Shaping an antibody interface against an ACT domain protein

How does an antibody grip a surface where nonpolar proline rings and exposed backbone lie among charged side chains? This loop-rich site on an ACT domain-containing protein from Alphaproteobacteria poses that problem, since any polar group the binder covers must give up water. All structures and binding effects here are computed, not measured, and may be mistaken.

The target sequence is: MIAGMAPRLVPGDVCFVTVHETEVAALLPSARAMMRESEGVTLVLPLAHPRCPDGALALRQITLSVRSALDGVGLTAAVSAALAARGIPCNVIAGACHDHLFVPATREEEAQQTLVALADATR

The starting antibody Fv is: VH: EVQLVESGGGLVKPGGSLRLSCAASGFTSSDPFMHWVRQTPEKRLEWVATIVSDGRLKYFPDSVKGRFTISRDNAKNSLYLQMNSLRAEDTAVYYCARPVYYYSDGEYHYRYVWGQGTTVTVSS VL: DIVMTQTPLSLSVTPGQPASISCKSSQRFLYDYDKQAVNWYLQKPGQSPQLLIYYLSFRASGVPDRFSGSGSGTDFTLKISRVEAEDVGVYYCMQLYDNRRTFGGGTKVEIK

Predicted complex (target, then binder):
Amino acid sequence: MIAGMAPRLVPGDVCFVTVHETEVAALLPSARAMMRESEGVTLVLPLAHPRCPDGALALRQITLSVRSALDGVGLTAAVSAALAARGIPCNVIAGACHDHLFVPATREEEAQQTLVALADATR
Amino acid sequence: EVQLVESGGGLVKPGGSLRLSCAASGFTSSDPFMHWVRQTPEKRLEWVATIVSDGRLKYFPDSVKGRFTISRDNAKNSLYLQMNSLRAEDTAVYYCARPVYYYSDGEYHYRYVWGQGTTVTVSS
Amino acid sequence: DIVMTQTPLSLSVTPGQPASISCKSSQRFLYDYDKQAVNWYLQKPGQSPQLLIYYLSFRASGVPDRFSGSGSGTDFTLKISRVEAEDVGVYYCMQLYDNRRTFGGGTKVEIK
């Protein structure tokens, strides 16, 4: 699982933004992800999208090419621990097909290299 | 109403340097992403640089990466483009641009403000 | 960088008639939401460029509803349902995929 995860930098920087439910129909076609929360609806939008607020944290998506196992254990923990050891913040969305990581855009190459090294070390 | 005015253009020999400035007036309440876009004599538009609100991230096309630097001073509402190692193909009118985004009357409004441009000519 | 190829290079339109401008990207955008990353600009004679359509299909502030944008895959289209005299100028598409921006070569629209 870890050795085969093949992390891939997904083109384009993104932001996480909280929007009102009434905005969702217009914004969702541009969103990579959506989560309803008590404060509103979180969307993951391209950083260039005008709805991203000034000063939003710029994030880069890394998709793990290995298939997601929603009832599995270990992969997300290993990945998060490896990034935390380098002081790299990481947000995770576990999709039905793949896990997706979001790291600061200023640290994207270091994060990618850390995950590649983790996969190589477990071979 | 926000207005942008570019300055610093001129004639320079290949290999030379220029520093362009863009001053914003009439609006100081936000620090949006800002851009430099140039228009060649053939009327092609070329994106040159983008800088995020706090200046921590900067984006460039391969044609200028390593030669051009973008910076901003939010206290002065100013944007800068440092151009080094200039080439003939850098000859253009250089525009700065920024978005205006606001909510009014139940709708989101989005447009861009562009300056009038400053001309850079790179010639022997 | 992604190349945006725009056609036609020029267009002569009778007032009140529709017009359509095509823009093609040199590579497929990876996901459906990435196809949204296309803007259209109009540069009227003697003026700076102005945003017309953003993120595929949204009209910028003050843009009349006769302008519409669409696209899928590598193919993007700007339509003007009824061309008016004030619509003359050069139209540019622009992609903003992968933190980069590239413009098409432009389409000059004239009234005949």

H: and L: mark the binder's heavy and light chains, and unprefixed residues belong to the target. Numbering is sequential along each chain. Each round mutates the baseline, the best design so far.

Round 1 makes H:S30N in CDR-H1, where serine only grazes D54. Set against the baseline, the variant is predicted to bind about the same. The longer asparagine rests against D54 and hydrogen-bonds to it, but contacts with E23 and P11 are lost elsewhere, perhaps cancelling the gain. The baseline stays.

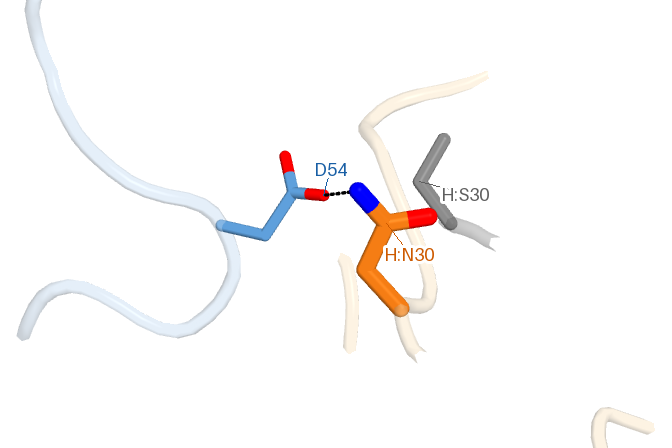
H:S30N is shown beside D54, with the old side chain gray, the new one orange and the target blue. The close-ups each come from a single predicted structure, whose polar contacts are dashed; some don't hold up in repeat predictions, and the text doesn't count them.

Round 2 pairs H:Y110D with L:L96A. The CDR-H3 tyrosine lies against P50, and the CDR-L3 leucine brushes A48. In the model, the pair seems strongly unfavorable to binding and is dropped. No reliable bound structure emerges. Trading a ring for a charge beside proline is plausibly costly, though the smaller alanine may contribute.

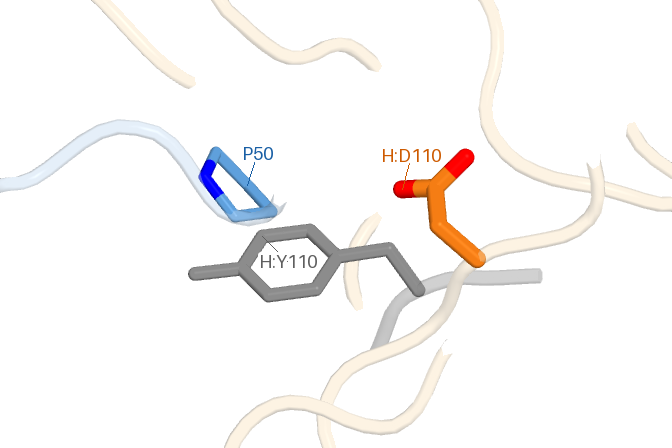
H:Y110D is shown with P50.

Round 3 combines H:D31L and L:D98P. The first aspartate hydrogen-bonds to D54 through its backbone; the second, in CDR-L3, touches P11 and bonds to the backbone of G12. What they produce is much weaker predicted binding, so neither is kept. The complex cannot be modelled confidently. Proline restricts the backbone and might distort CDR-L3, but its effect is not isolated.

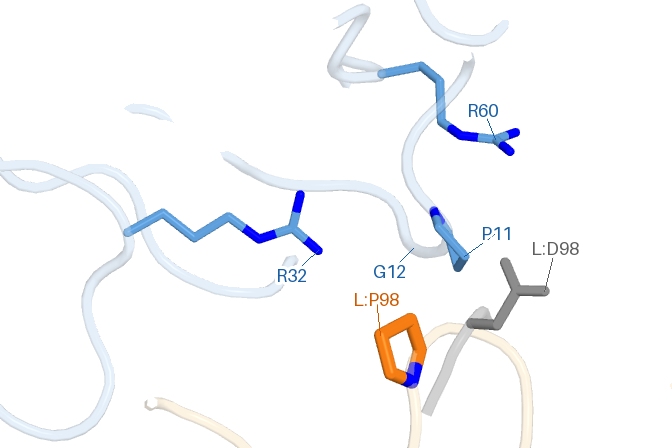
L:D98P is shown with P11, G12, R32 and R60.

Round 4 makes L:D98Y and L:N99Y. These neighbors cover P11 through D13, with the asparagine hydrogen-bonding to the backbone and side chain of D13. Versus the baseline, the variant is predicted to bind far more weakly and is discarded. Its placement is uncertain, but bulky rings probably cannot reproduce the close fit of short polar side chains.

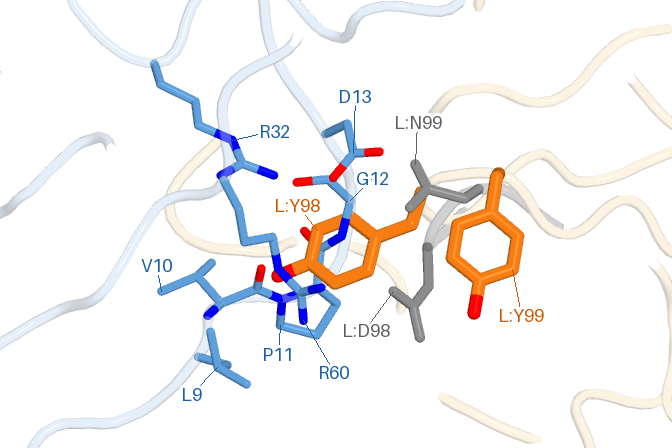
L:D98Y and L:N99Y are laid onto the earlier design's pose near P11, G12 and D13.

Round 5 tries H:Y59H with L:Y33L. The CDR-H2 tyrosine hydrogen-bonds to D13, while the CDR-L1 tyrosine lies over S30 and R32 and bonds to the latter. The pair appears unfavorable to modelled binding, and the baseline stands. Histidine scarcely reaches D13, and leucine retains only packing against R32. Lost reach at either position could explain the decline.

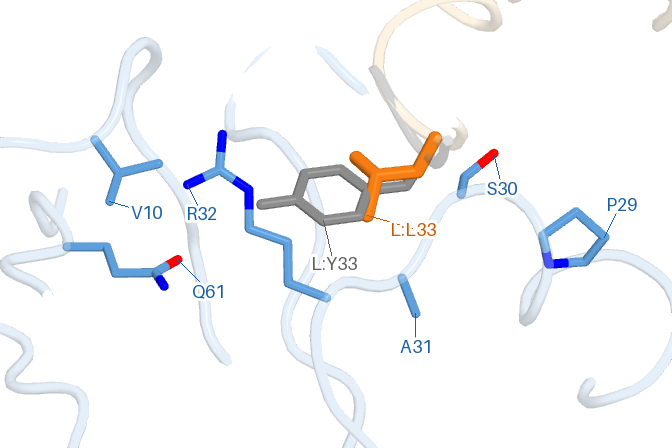
L:Y33L is shown with P29, S30 and R32.

Round 6 makes H:Y108F in CDR-H3, where tyrosine sits against E23 and R51 and hydrogen-bonds to E23. What this produces is tighter predicted binding, and the variant becomes the baseline. Phenylalanine settles against P50 and R51. Nearby, H:Y101 leaves those residues to bond with D54, and H:Y103 gains a bond to R51, although L:Y33 loses its bond to R32. Removing the hydroxyl may free the ring to find a better nonpolar seat.

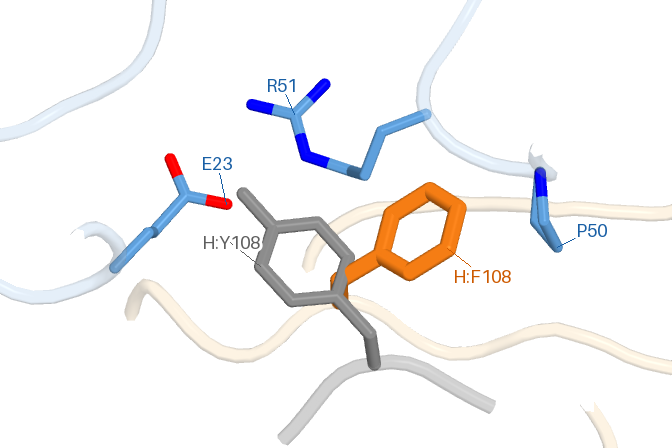
H:Y108F is shown with E23, P50 and R51.

Round 7 joins H:P32K to L:N99Q. The proline skims D54, and the asparagine hydrogen-bonds to D13. Compared with the baseline, the variant is expected to bind far more weakly and is set aside. There is no dependable structure to inspect. Glutamine's extra carbon could misplace the amide, or losing proline could reshape CDR-H1.

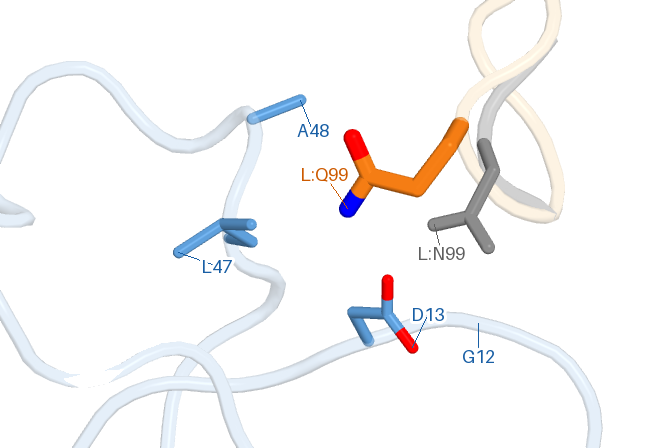
L:N99Q is laid onto the earlier design's pose near G12, D13, L47 and A48.

Round 8 makes H:D31S and H:Y101E. The aspartate now only grazes D54, while the CDR-H3 tyrosine leans on it and hydrogen-bonds to it. Together they seem favorable to predicted binding, and both enter the baseline. Serine hardly contacts D54, and glutamate just brushes P50 and C52. Elsewhere, H:P32 and H:S53 engage D54, H:F33 meets A48, and H:S53 releases G55. The benefit may therefore be indirect and belongs to the pair.

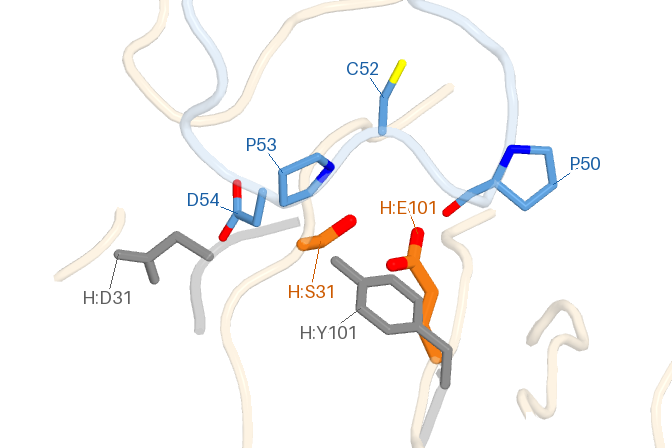
H:Y101E and H:D31S are shown with P50, C52, P53 and D54.

Round 9 tests H:P32Y with H:Y103S. The proline rests on D54, and the CDR-H3 tyrosine hydrogen-bonds to R51. The result is much weaker computed binding, so the baseline holds. No trustworthy pose is found. Serine is probably too short to reach R51, and tyrosine may crowd CDR-H1.

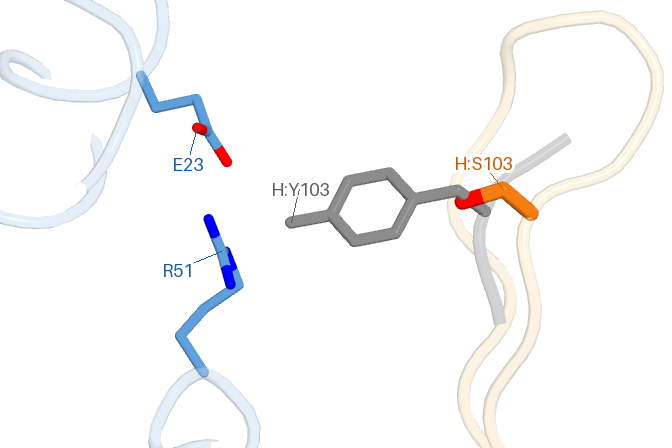
H:Y103S is laid onto the earlier design's pose near E23 and R51.

Round 10 makes L:Y33W and L:F58Y. The tyrosine covers S30 and R32, and the CDR-L2 phenylalanine touches the helical residue A26. Variant and baseline are predicted to bind about equally, so neither mutation is carried forward. Tryptophan covers the same residues, and the new tyrosine hydrogen-bonds to the backbone of A26. Both positions apparently accommodate another aromatic ring.

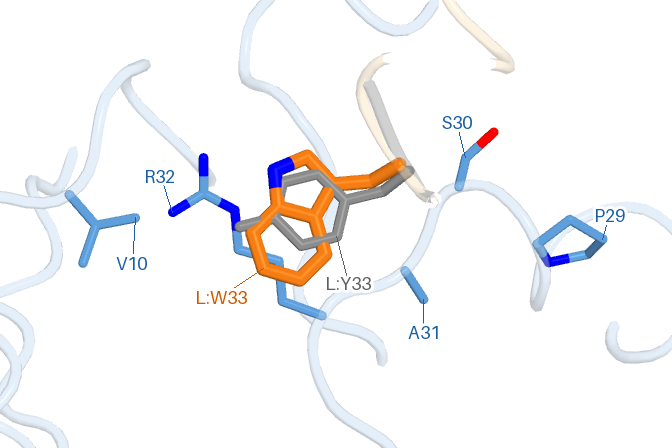
L:Y33W is shown with V10, S30 and R32.

Round 11 makes L:Y55K in CDR-L2, where tyrosine lies across A48, H49 and P50. Placed in the baseline, it appears highly unfavorable to predicted binding and is dropped. The model finds no convincing arrangement. A flexible, charged chain is probably a poor substitute for a flat ring against this loop.

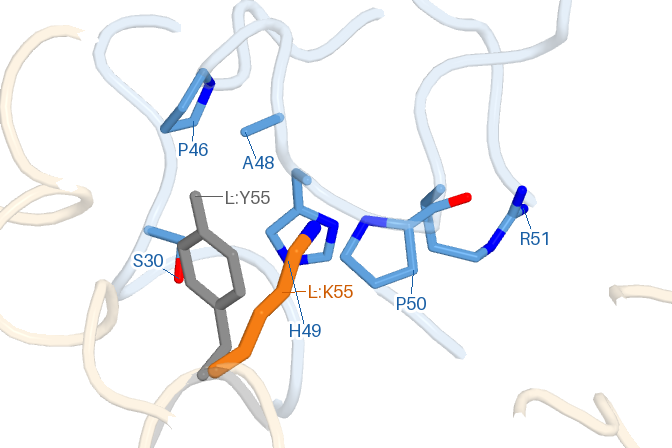
L:Y55K is laid onto the earlier design's pose near A48, H49 and P50.

Round 12 combines H:S31N and L:R100K. The serine lightly touches D54, and the CDR-L3 arginine has no lasting target contact. What they produce is tighter modelled binding, and both join the baseline. H:N31 bonds to D54 through its backbone, H:S53 regains G55, and H:Y103 bonds to E23, while lysine makes no consistent contact. Some other contacts with D54 and A48 are lost, and H:E101 approaches the like-charged D54. A shift in loop position may underlie the gain, but neither mutation can be credited alone.

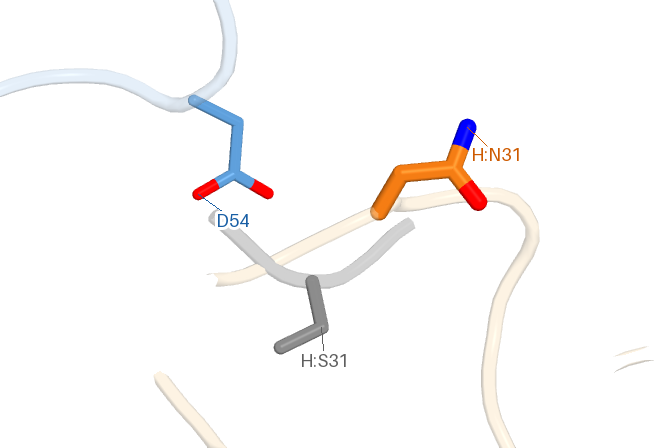
H:S31N is shown with D54.

Round 13 makes H:S53G in CDR-H2, where serine hydrogen-bonds to the backbone of G55. Against the baseline, predicted binding is about the same, and serine stays. Glycine loses that contact, and the bond from H:Y103 to E23 also goes. Such bonds may add little because water can replace them.

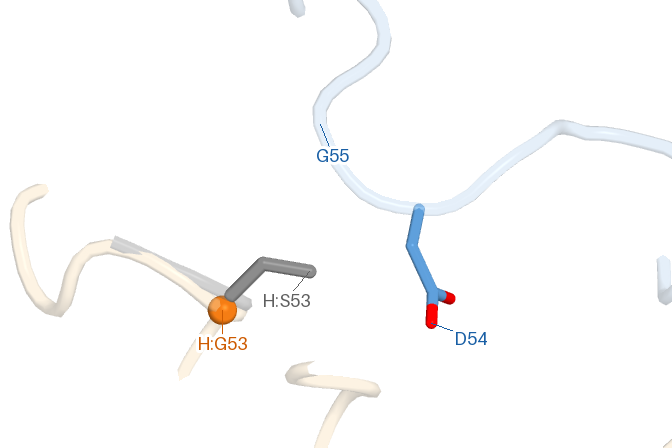
H:S53G is shown with D54 and G55.

Round 14 makes L:Y55R, replacing the ring that now rests on H49 and P50. In the model it seems strongly unfavorable to binding and is not kept. Arginine still touches both residues and adds a hydrogen bond to S30, so contacts alone do not explain the loss. As with lysine, partly burying a charge where a ring sat may be the cost.

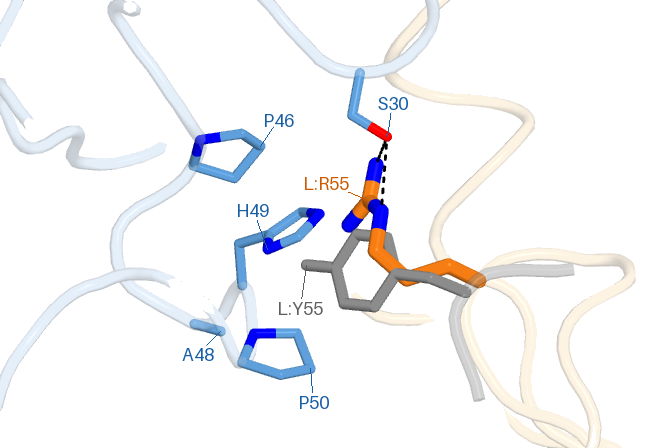
L:Y55R is shown with S30, H49 and P50.

Round 15 pairs H:Y59H with L:F58I, changing the tyrosine bonded to D13 and the phenylalanine against A26. What this yields is weaker predicted binding, leaving the baseline in place. Histidine again barely reaches D13, and isoleucine loses hold of A26. Both variants carrying H:Y59H decline, which suggests that tyrosine's reach matters, although the mutation is never tested alone.

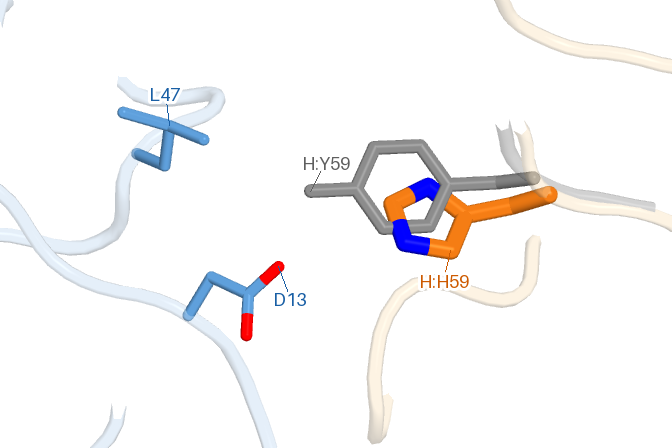
H:Y59H is shown with D13 and L47.

The best design is the round 12 variant, predicted to bind far better than the start. Relative to the start, it carries H:D31N, H:Y101E, H:Y108F and L:R100K.

Its sequence is: VH: EVQLVESGGGLVKPGGSLRLSCAASGFTSSNPFMHWVRQTPEKRLEWVATIVSDGRLKYFPDSVKGRFTISRDNAKNSLYLQMNSLRAEDTAVYYCARPVEYYSDGEFHYRYVWGQGTTVTVSS VL: DIVMTQTPLSLSVTPGQPASISCKSSQRFLYDYDKQAVNWYLQKPGQSPQLLIYYLSFRASGVPDRFSGSGSGTDFTLKISRVEAEDVGVYYCMQLYDNKRTFGGGTKVEIK

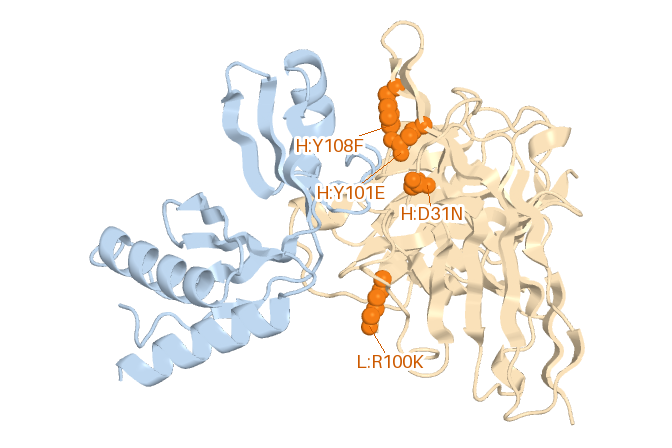
The final complex is shown with the target pale blue, the binder pale orange and side chains that differ from the start as orange spheres.

For this target, the predictions favor aromatic rings around H49, P50 and R51. The clearest cases are tyrosine at L:55 and phenylalanine at H:108, with paired mutations also supporting H:Y110 and H:Y103. Along P11 to D13, they favor the short polar L:D98 and L:N99 and the long reach of H:Y59, again on paired evidence. Aromatics suit L:33, over S30 and R32, and L:58, beside A26. Near D54 and G55, the favored combination includes H:N31 and H:E101, while side-chain hydrogen bonds from H:30 or H:53 matter little. The predictions argue against positive charge at L:55 and, less certainly, against aspartate at H:110, bulkier or more rigid residues at L:98 and L:99, and replacing H:P32.